The target was a phage protein from Bartonella.

Target sequence: MSQTIKNAGRINAFREAVIKSLKRALPDVRDCACQFGRFNLEELETQMLVAPAVRVAVLESRLHCVASGQMRADLHLGAFIVTAGKERDIQSWLLAEAIAVLCHSGQLWGLTHLSAPRDVQIEPIISAAIKQRGVSISVVEWHQDLHHLGYDIFCDAGQLKAGLISWDNEVGV

Starting minibinder sequence: NEEELKELEAILEGAEEIFEYFQEKRKEALAQAKAGELSSEEYQKKKKRYKALVEYTKEQFEFAREQLQEFLAAQ

The two are predicted to dock like this:
């Protein structure tokens, strides 16, 4: 579905790049896809998950405009990990640690115009309901700055590629 | 500019470090198997896992190097 939408914007391209990278780097993950919003217990009931599963979501995006007029995003990411079976707790921490390591200072997911990951953390998601369903859920969260917002949408305007050089004198346009 | 150069160099360094890390983990898994510390099944799982990570991180390292080279050529 999302692969057939051209010029879907930098945030969508980022989410897809993370998914492609995780599938490549972690072939033990059986089910890896994007998620809109924070993964929760209701998602377990409505999705046909095949454990071990990972869901990548943008949890929040704080936007800011730099002096050139470019809009940038401080993305807050979560990779939600669902494991099942006898060793699900061990598997959950194994996958969480692996994803956290992949969020190293050189990780660009094969994209340009972004900063490296920062503020990487792992949190288990614990509730009686989750335990009763025989699953373990953890999340790897991180932040990453994404530049050139809108460029994939408006790039055929030509001015974004060439005119940004002259934009330095056009603060306030 | 100098800030962008420093950022690209830091990214390249980080990408190289993680590539080397997984190469070491692959060597460790082989050594564990030769020492009898892993079953054949356990070793095959680790071998497949670290092969994927080494290949992926190698591509990341090469991509980071290309970004730096393109920046320097544009100067």
């Amino acid at each position: 579905m999302s692969q057939t939408i051209k010029n879907a914007g930098r945030i969508n391209a980022f989410r897809e790049a993370v998914i492609k990278s995780l599938k490549r780097a972690l072939p033990d993950v059986r089910d890896c896809a994007c998620q809109f919003g924070r993964f929760n217990l209701e998602e377990l009931e409505t999705q046909m998950l095949v454990a071990p599963a990972v869901r990548v979501a943008v949890l929040e995006s704080r936007l800011h405009c730099v002096a050139s007029g470019q809009m940038r995003a401080d993305l807050h990411l979560g990779a939600f990990i669902v494991t099942a079976g006898k060793e699900r707790d061990i598997q959950s921490w194994l996958l969480a640690e692996a994803i956290a390591v992949l969020c190293h200072s050189g990780q660009l997911w094969g994209l340009t115009h972004l900063s490296a990951p920062r503020d990487v953390q792992i949190e288990p998601i614990i509730s009686a309901a989750i335990k009763q369903r025989g699953v373990s859920i953890s999340v790897v969260e991180w932040h990453q700055d994404l530049h050139h917002l809108g460029y994939d949408i408006f790039c055929d305007a030509g001015q974004l590629k060439a005119g940004l050089i002259s934009w330095d004198n056009e603060v306030g346009v | 500019n100098e800030e962008e150069l420093k950022e690209l160099e830091a990214i390249l360094e980080g990408a190289e470090e993680i590539f080397e890390y997984f190469q070491e983990k692959r060597k460790e898994a082989l050594a564990q198997a030769k020492a009898g510390e892993l079953s054949s099944e356990e070793y095959q799982k680790k071998k497949k896992r670290y092969k994927a990570l080494v290949e992926y991180t190698k591509e990341q390292f090469e991509f980071a190097r290309e970004q730096l080279q393109e920046f320097l050529a544009a100067q």

All structures here were modelled, and every statement about binding is a prediction from a computed interface score, not a measurement.

Round 1 introduced A15T/F22M/Y56L into the starting design, and the variant came out behind in the prediction. On the binder's first helix, A15 had grazed target H104 and G106, and F22 had rested against target V101. On the second helix, Y56 had hydrogen-bonded to target S21 and Q107 while lying against S21, A25 and L102. The variant could not be placed reliably on the target. Losing the aromatic rings may have cost it packing, but no single change could be blamed. The starting design remained the running best.

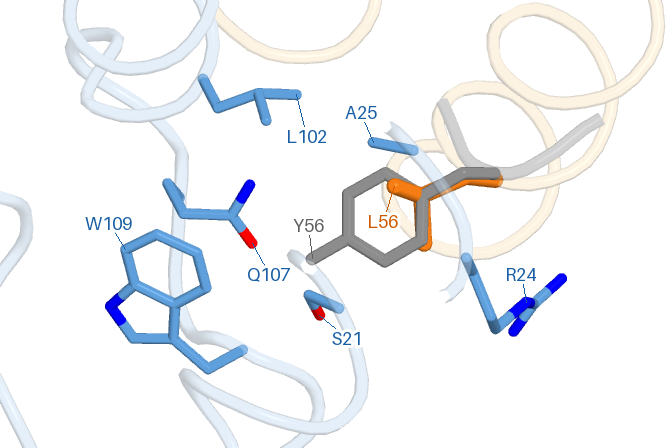
Y56L is shown among target S21, R24, A25, L102, Q107 and W109, with the old side chain in gray, the new one in orange and the target's residues in blue. Here and below, any dashes link polar atoms that lie close in one sampled model; some don't hold up in repeat predictions, and the text doesn't count them.

In round 2, G14N was predicted to strengthen binding. The glycine, on the first helix, had only skimmed the target loop at H104, S105 and G106, whereas asparagine settled against S105. A small polar side chain plausibly suited this polar stretch of loop and filled space that glycine left empty. Although binder I18 lost its contact with target V101, the variant became the running best.

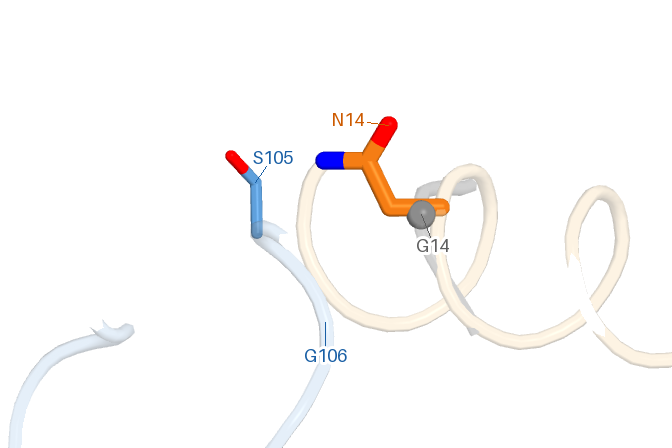
G14N is shown beside target S105 and G106.

Round 3 tried F22L, which was predicted to be severely damaging. The phenylalanine had leaned on V101 in a target helix, and with leucine the model found no dependable binding arrangement. Leucine is also hydrophobic, so the size or flat shape of the ring probably mattered, whether for covering the target or for bracing the binder's own helices. F22 was kept.

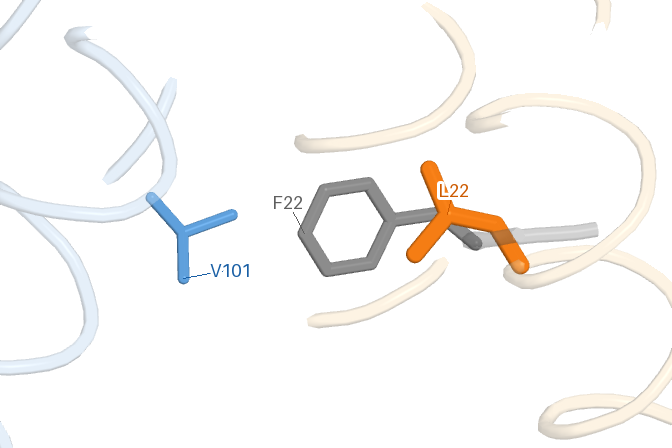
F22L, overlaid on the earlier design's pose, is shown near target V101.

Q60Y, in round 4, was far inferior by the score. In the running best, this second-helix glutamine had donated a hydrogen bond to the backbone of target G110. The tyrosine variant had no trustworthy placement. A bulky, rigid ring may have been unable to fit where the slender amide approached the loop, and Q60 stayed.

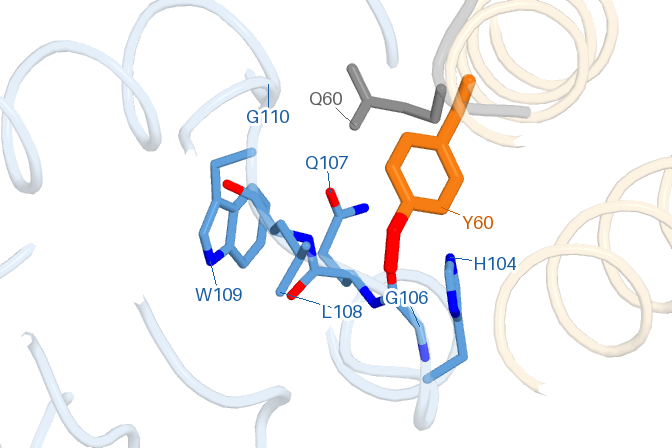
Q60Y is shown with target H104, G106, Q107, L108, W109 and G110.

Round 5 made the change I18L, and it was predicted to weaken binding sharply. The isoleucine, on the first helix, had sat against target H104, while the leucine variant yielded no convincing complex. These side chains are the same size but branch at different points, which suggested that the site was sensitive to shape. The change was dropped.

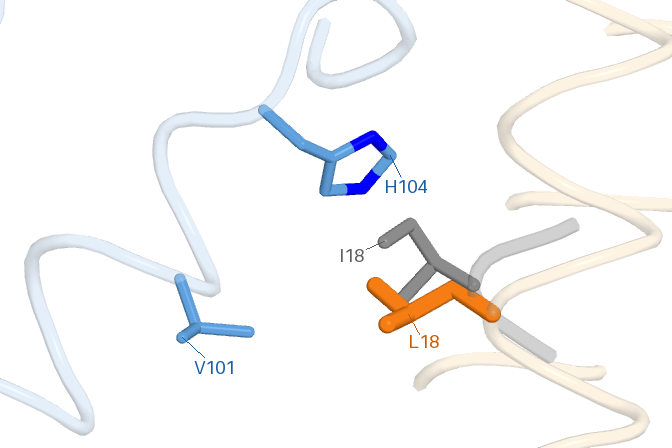
I18L is shown near target V101 and H104.

In round 6, Y56F fell behind the running best in the prediction. Phenylalanine preserved the ring's contacts with target S21, A25 and L102 and also lay against Q107, as binder Q60 now did too. Without the hydroxyl, however, the hydrogen bonds to S21 and Q107 disappeared. In this background the added packing apparently did not make up for them, so tyrosine was retained.

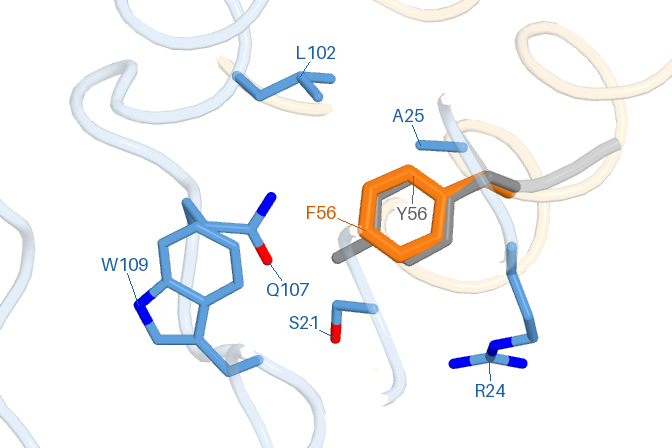
Y56F is shown among target S21, R24, A25, L102, Q107 and W109.

Round 7 tested F63L, which proved far inferior by the score. F63, on the second helix, had covered target L108, G110 and L111, and the leucine variant could not be positioned with any certainty. A broad ring probably spanned this nonpolar patch of loop in a way that a smaller, branched side chain could not. The running best was unchanged.

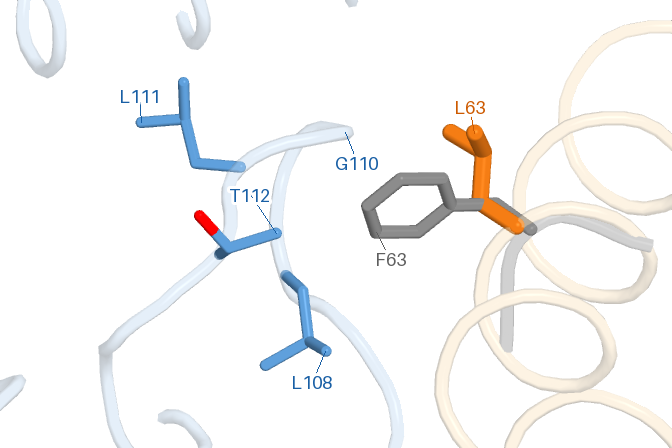
F63L, overlaid on the earlier design's pose, is shown with target L108, G110, L111 and T112.

E59W, the change in round 8, was predicted to be tolerated, scoring about level with the running best. The glutamate on the second helix had formed a salt bridge with target R24, whereas tryptophan lay against R24 and G110. The indole's contact with the long arginine side chain may have roughly repaid the lost charge pairing. With no clear gain, E59 remained.

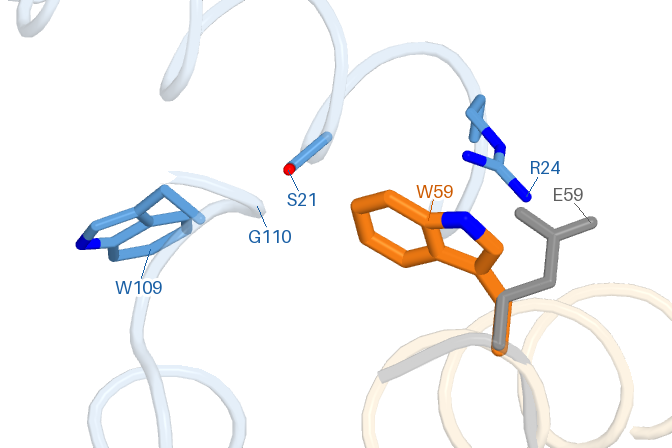
E59W is shown with target S21, R24, W109 and G110.

Round 9 brought I18V, which came out ahead in the prediction. Valine touched target H104 just as isoleucine had, so the contacts did not explain the gain. Taken with I18L, the result suggested a preference for a compact side chain that branches next to the backbone, as valine and isoleucine do and leucine does not. V18 joined N14 in the running best.

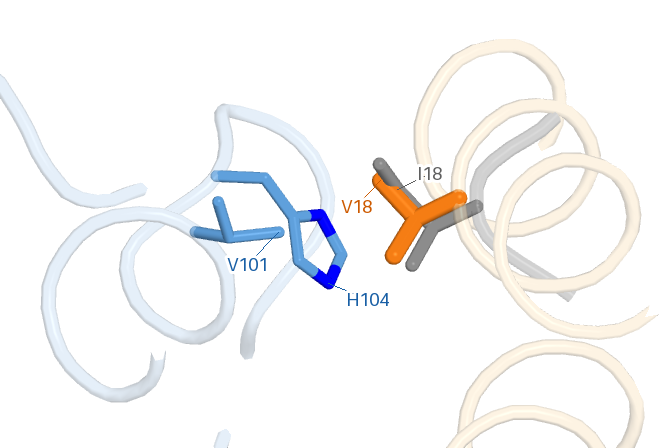
I18V is shown near target V101 and H104.

Round 10 returned to Y56F, now alongside V18, and it was predicted to weaken binding. As before, the ring stayed against target S21, A25 and L102 and gained contact with Q107, but the hydrogen bonds to S21 and Q107 were gone. The hydroxyl seemed useful in this background too, and Y56 was kept.

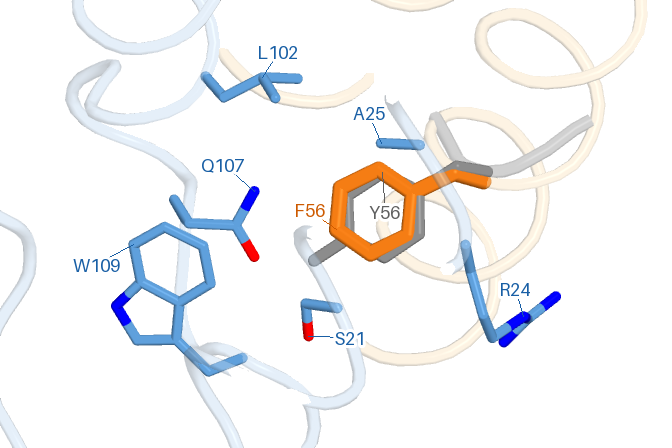
Y56F is shown in the V18 background with target S21, R24, A25, L102, Q107 and W109.

In round 11, R49F was predicted to be advantageous. The arginine on the second helix had made a salt bridge with target D28, while phenylalanine reached target L26 and L94 instead. Elsewhere, binder N14 gained a hydrogen bond to target S105, and binder Y21 hydrogen-bonded to target E97 and met V101. An exposed salt bridge competes with water, so burying a ring against leucines was plausibly the better trade. This variant became the running best.

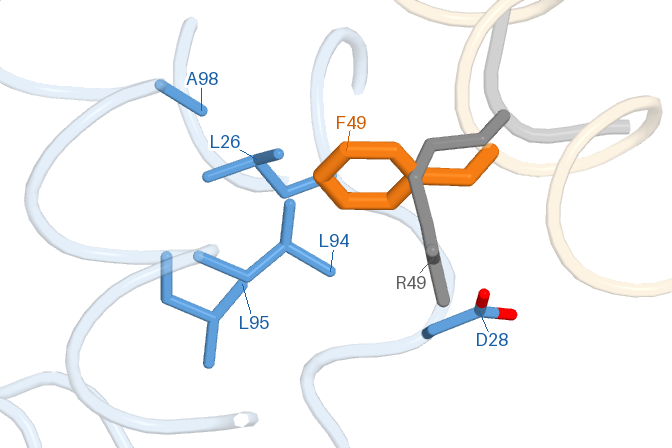
R49F is shown with target L26, D28, L94, L95 and A98.

Round 12 combined E17D/Y21M/F49Y, and the variant finished far behind in the prediction. Binder E17 had brushed target H104, but the shorter aspartate made no lasting contact. Methionine at binder position 21 still touched target V101 but lacked the hydrogen bond to E97. Tyrosine at 49 kept target L94 and lost L26, perhaps because its hydroxyl fitted poorly among leucines. Any of these losses could have contributed, and none of the changes was carried forward.

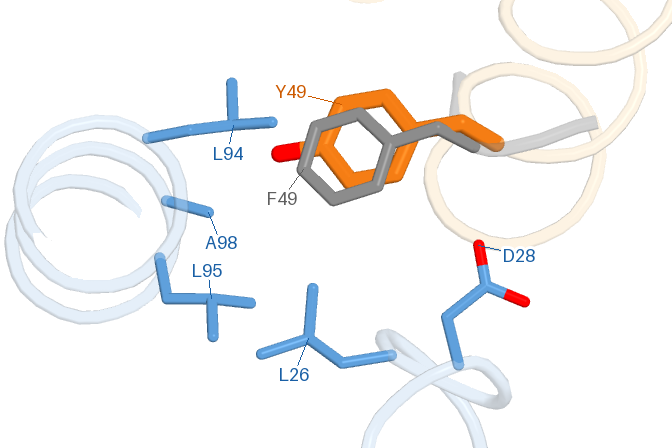
F49Y is shown with target L26, D28, L94, L95 and A98.

Round 13 combined A15S/K46H/Y56F, and the result was superior by the score. Serine at 15 grazed target G106 as alanine had, and neither lysine nor histidine at 46, on the second helix, engaged the target consistently. F56 lay against target S21, R24, A25, L102 and Q107 without tyrosine's hydrogen bonds, and binder N14 lost its hydrogen bond to target S105. The contacts did not account for the improvement. Y56F alone had twice been inferior, so the accompanying changes or the presence of F49 may have shifted the balance. All three changes entered the running best, with none individually credited.

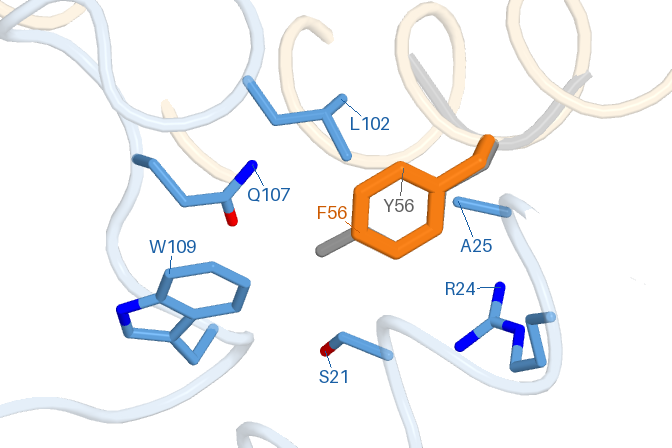
Y56F is shown in the A15S/K46H/Y56F variant with target S21, R24, A25, L102, Q107 and W109.

In round 14, Y21R/L53A/F63S was predicted to be heavily damaging. Binder Y21 had bonded to target E97 and touched V101, L53 on the second helix had nestled among target A25, L26, A98 and L102, and F63 had covered target L108, G110 and L111. The variant had no credible bound arrangement. It probably gave up too much nonpolar surface, although the effects of the individual changes could not be separated. It was discarded.

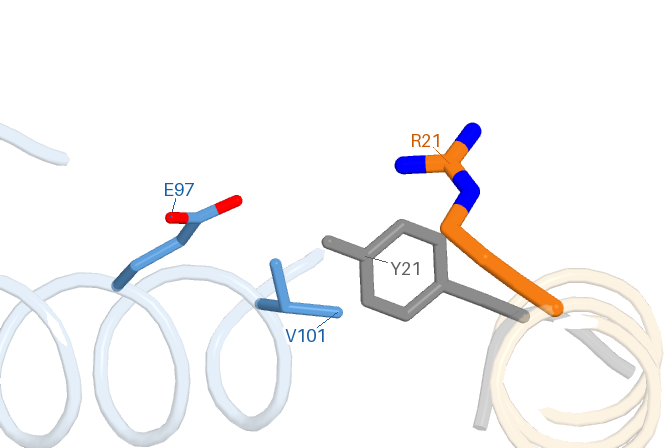
Y21R, overlaid on the earlier design's pose, is shown near target E97 and V101.

Round 15 tried I11T, which was inferior by the score. The isoleucine on the first helix had contacted target G106, L108 and A116, whereas threonine only skimmed G106. Binder F56 and Q60 also lost contact with target Q107, and F63 with target L108. The smaller, more polar side chain seemed to loosen the fit along the whole loop, and I11 was kept.

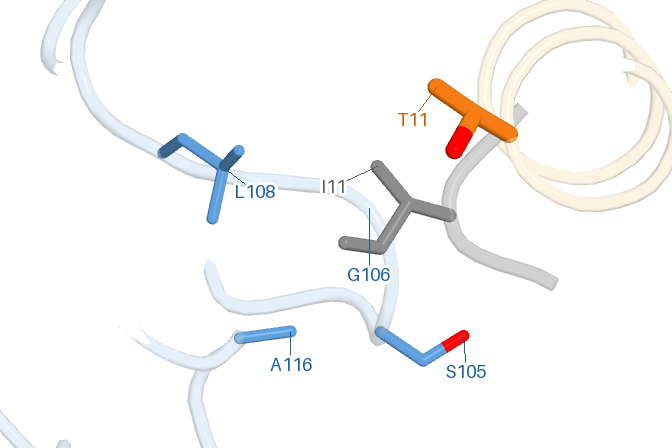
I11T is shown with target S105, G106, L108 and A116.

The best design overall came from round 13 and carried G14N/A15S/I18V/K46H/R49F/Y56F. It came out far ahead of the start in the prediction, with a confidently modelled interface.

Final sequence: NEEELKELEAILENSEEVFEYFQEKRKEALAQAKAGELSSEEYQKHKKFYKALVEFTKEQFEFAREQLQEFLAAQ

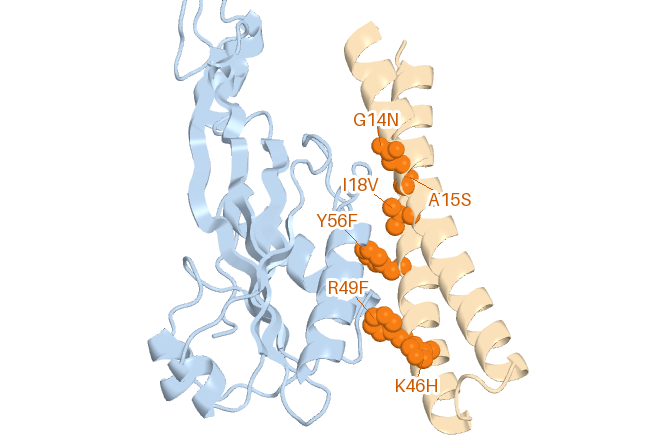
The final complex is shown with the target in pale blue, the binder in pale orange and the side chains that differ from the start as orange spheres.

Overall, the predictions favored a largely hydrophobic face across both binder helices. In the final model, binder F22 covered target A98, V101 and L102, F49 met L26, L94 and L95, and L53 lay between the target's helices. Binder I11 and F63 held the loop around target L108, and the compact V18 fitted against target V101 and H104. Position 56 appeared to suit an aromatic ring, with tyrosine preferred in the single changes and phenylalanine kept only as part of a combination.

Polar residues complemented this face. Binder N14 hydrogen-bonded to the backbone of target S105 in the final model, Y21 bonded to target E97, and Q60 rested against target Q107. Binder E59 paired with target R24, though tryptophan served about equally well. The predictions argued against leucine at 18, 22 or 63, tyrosine at 60 and threonine at 11, and at 49 they favored a nonpolar ring over the original salt bridge.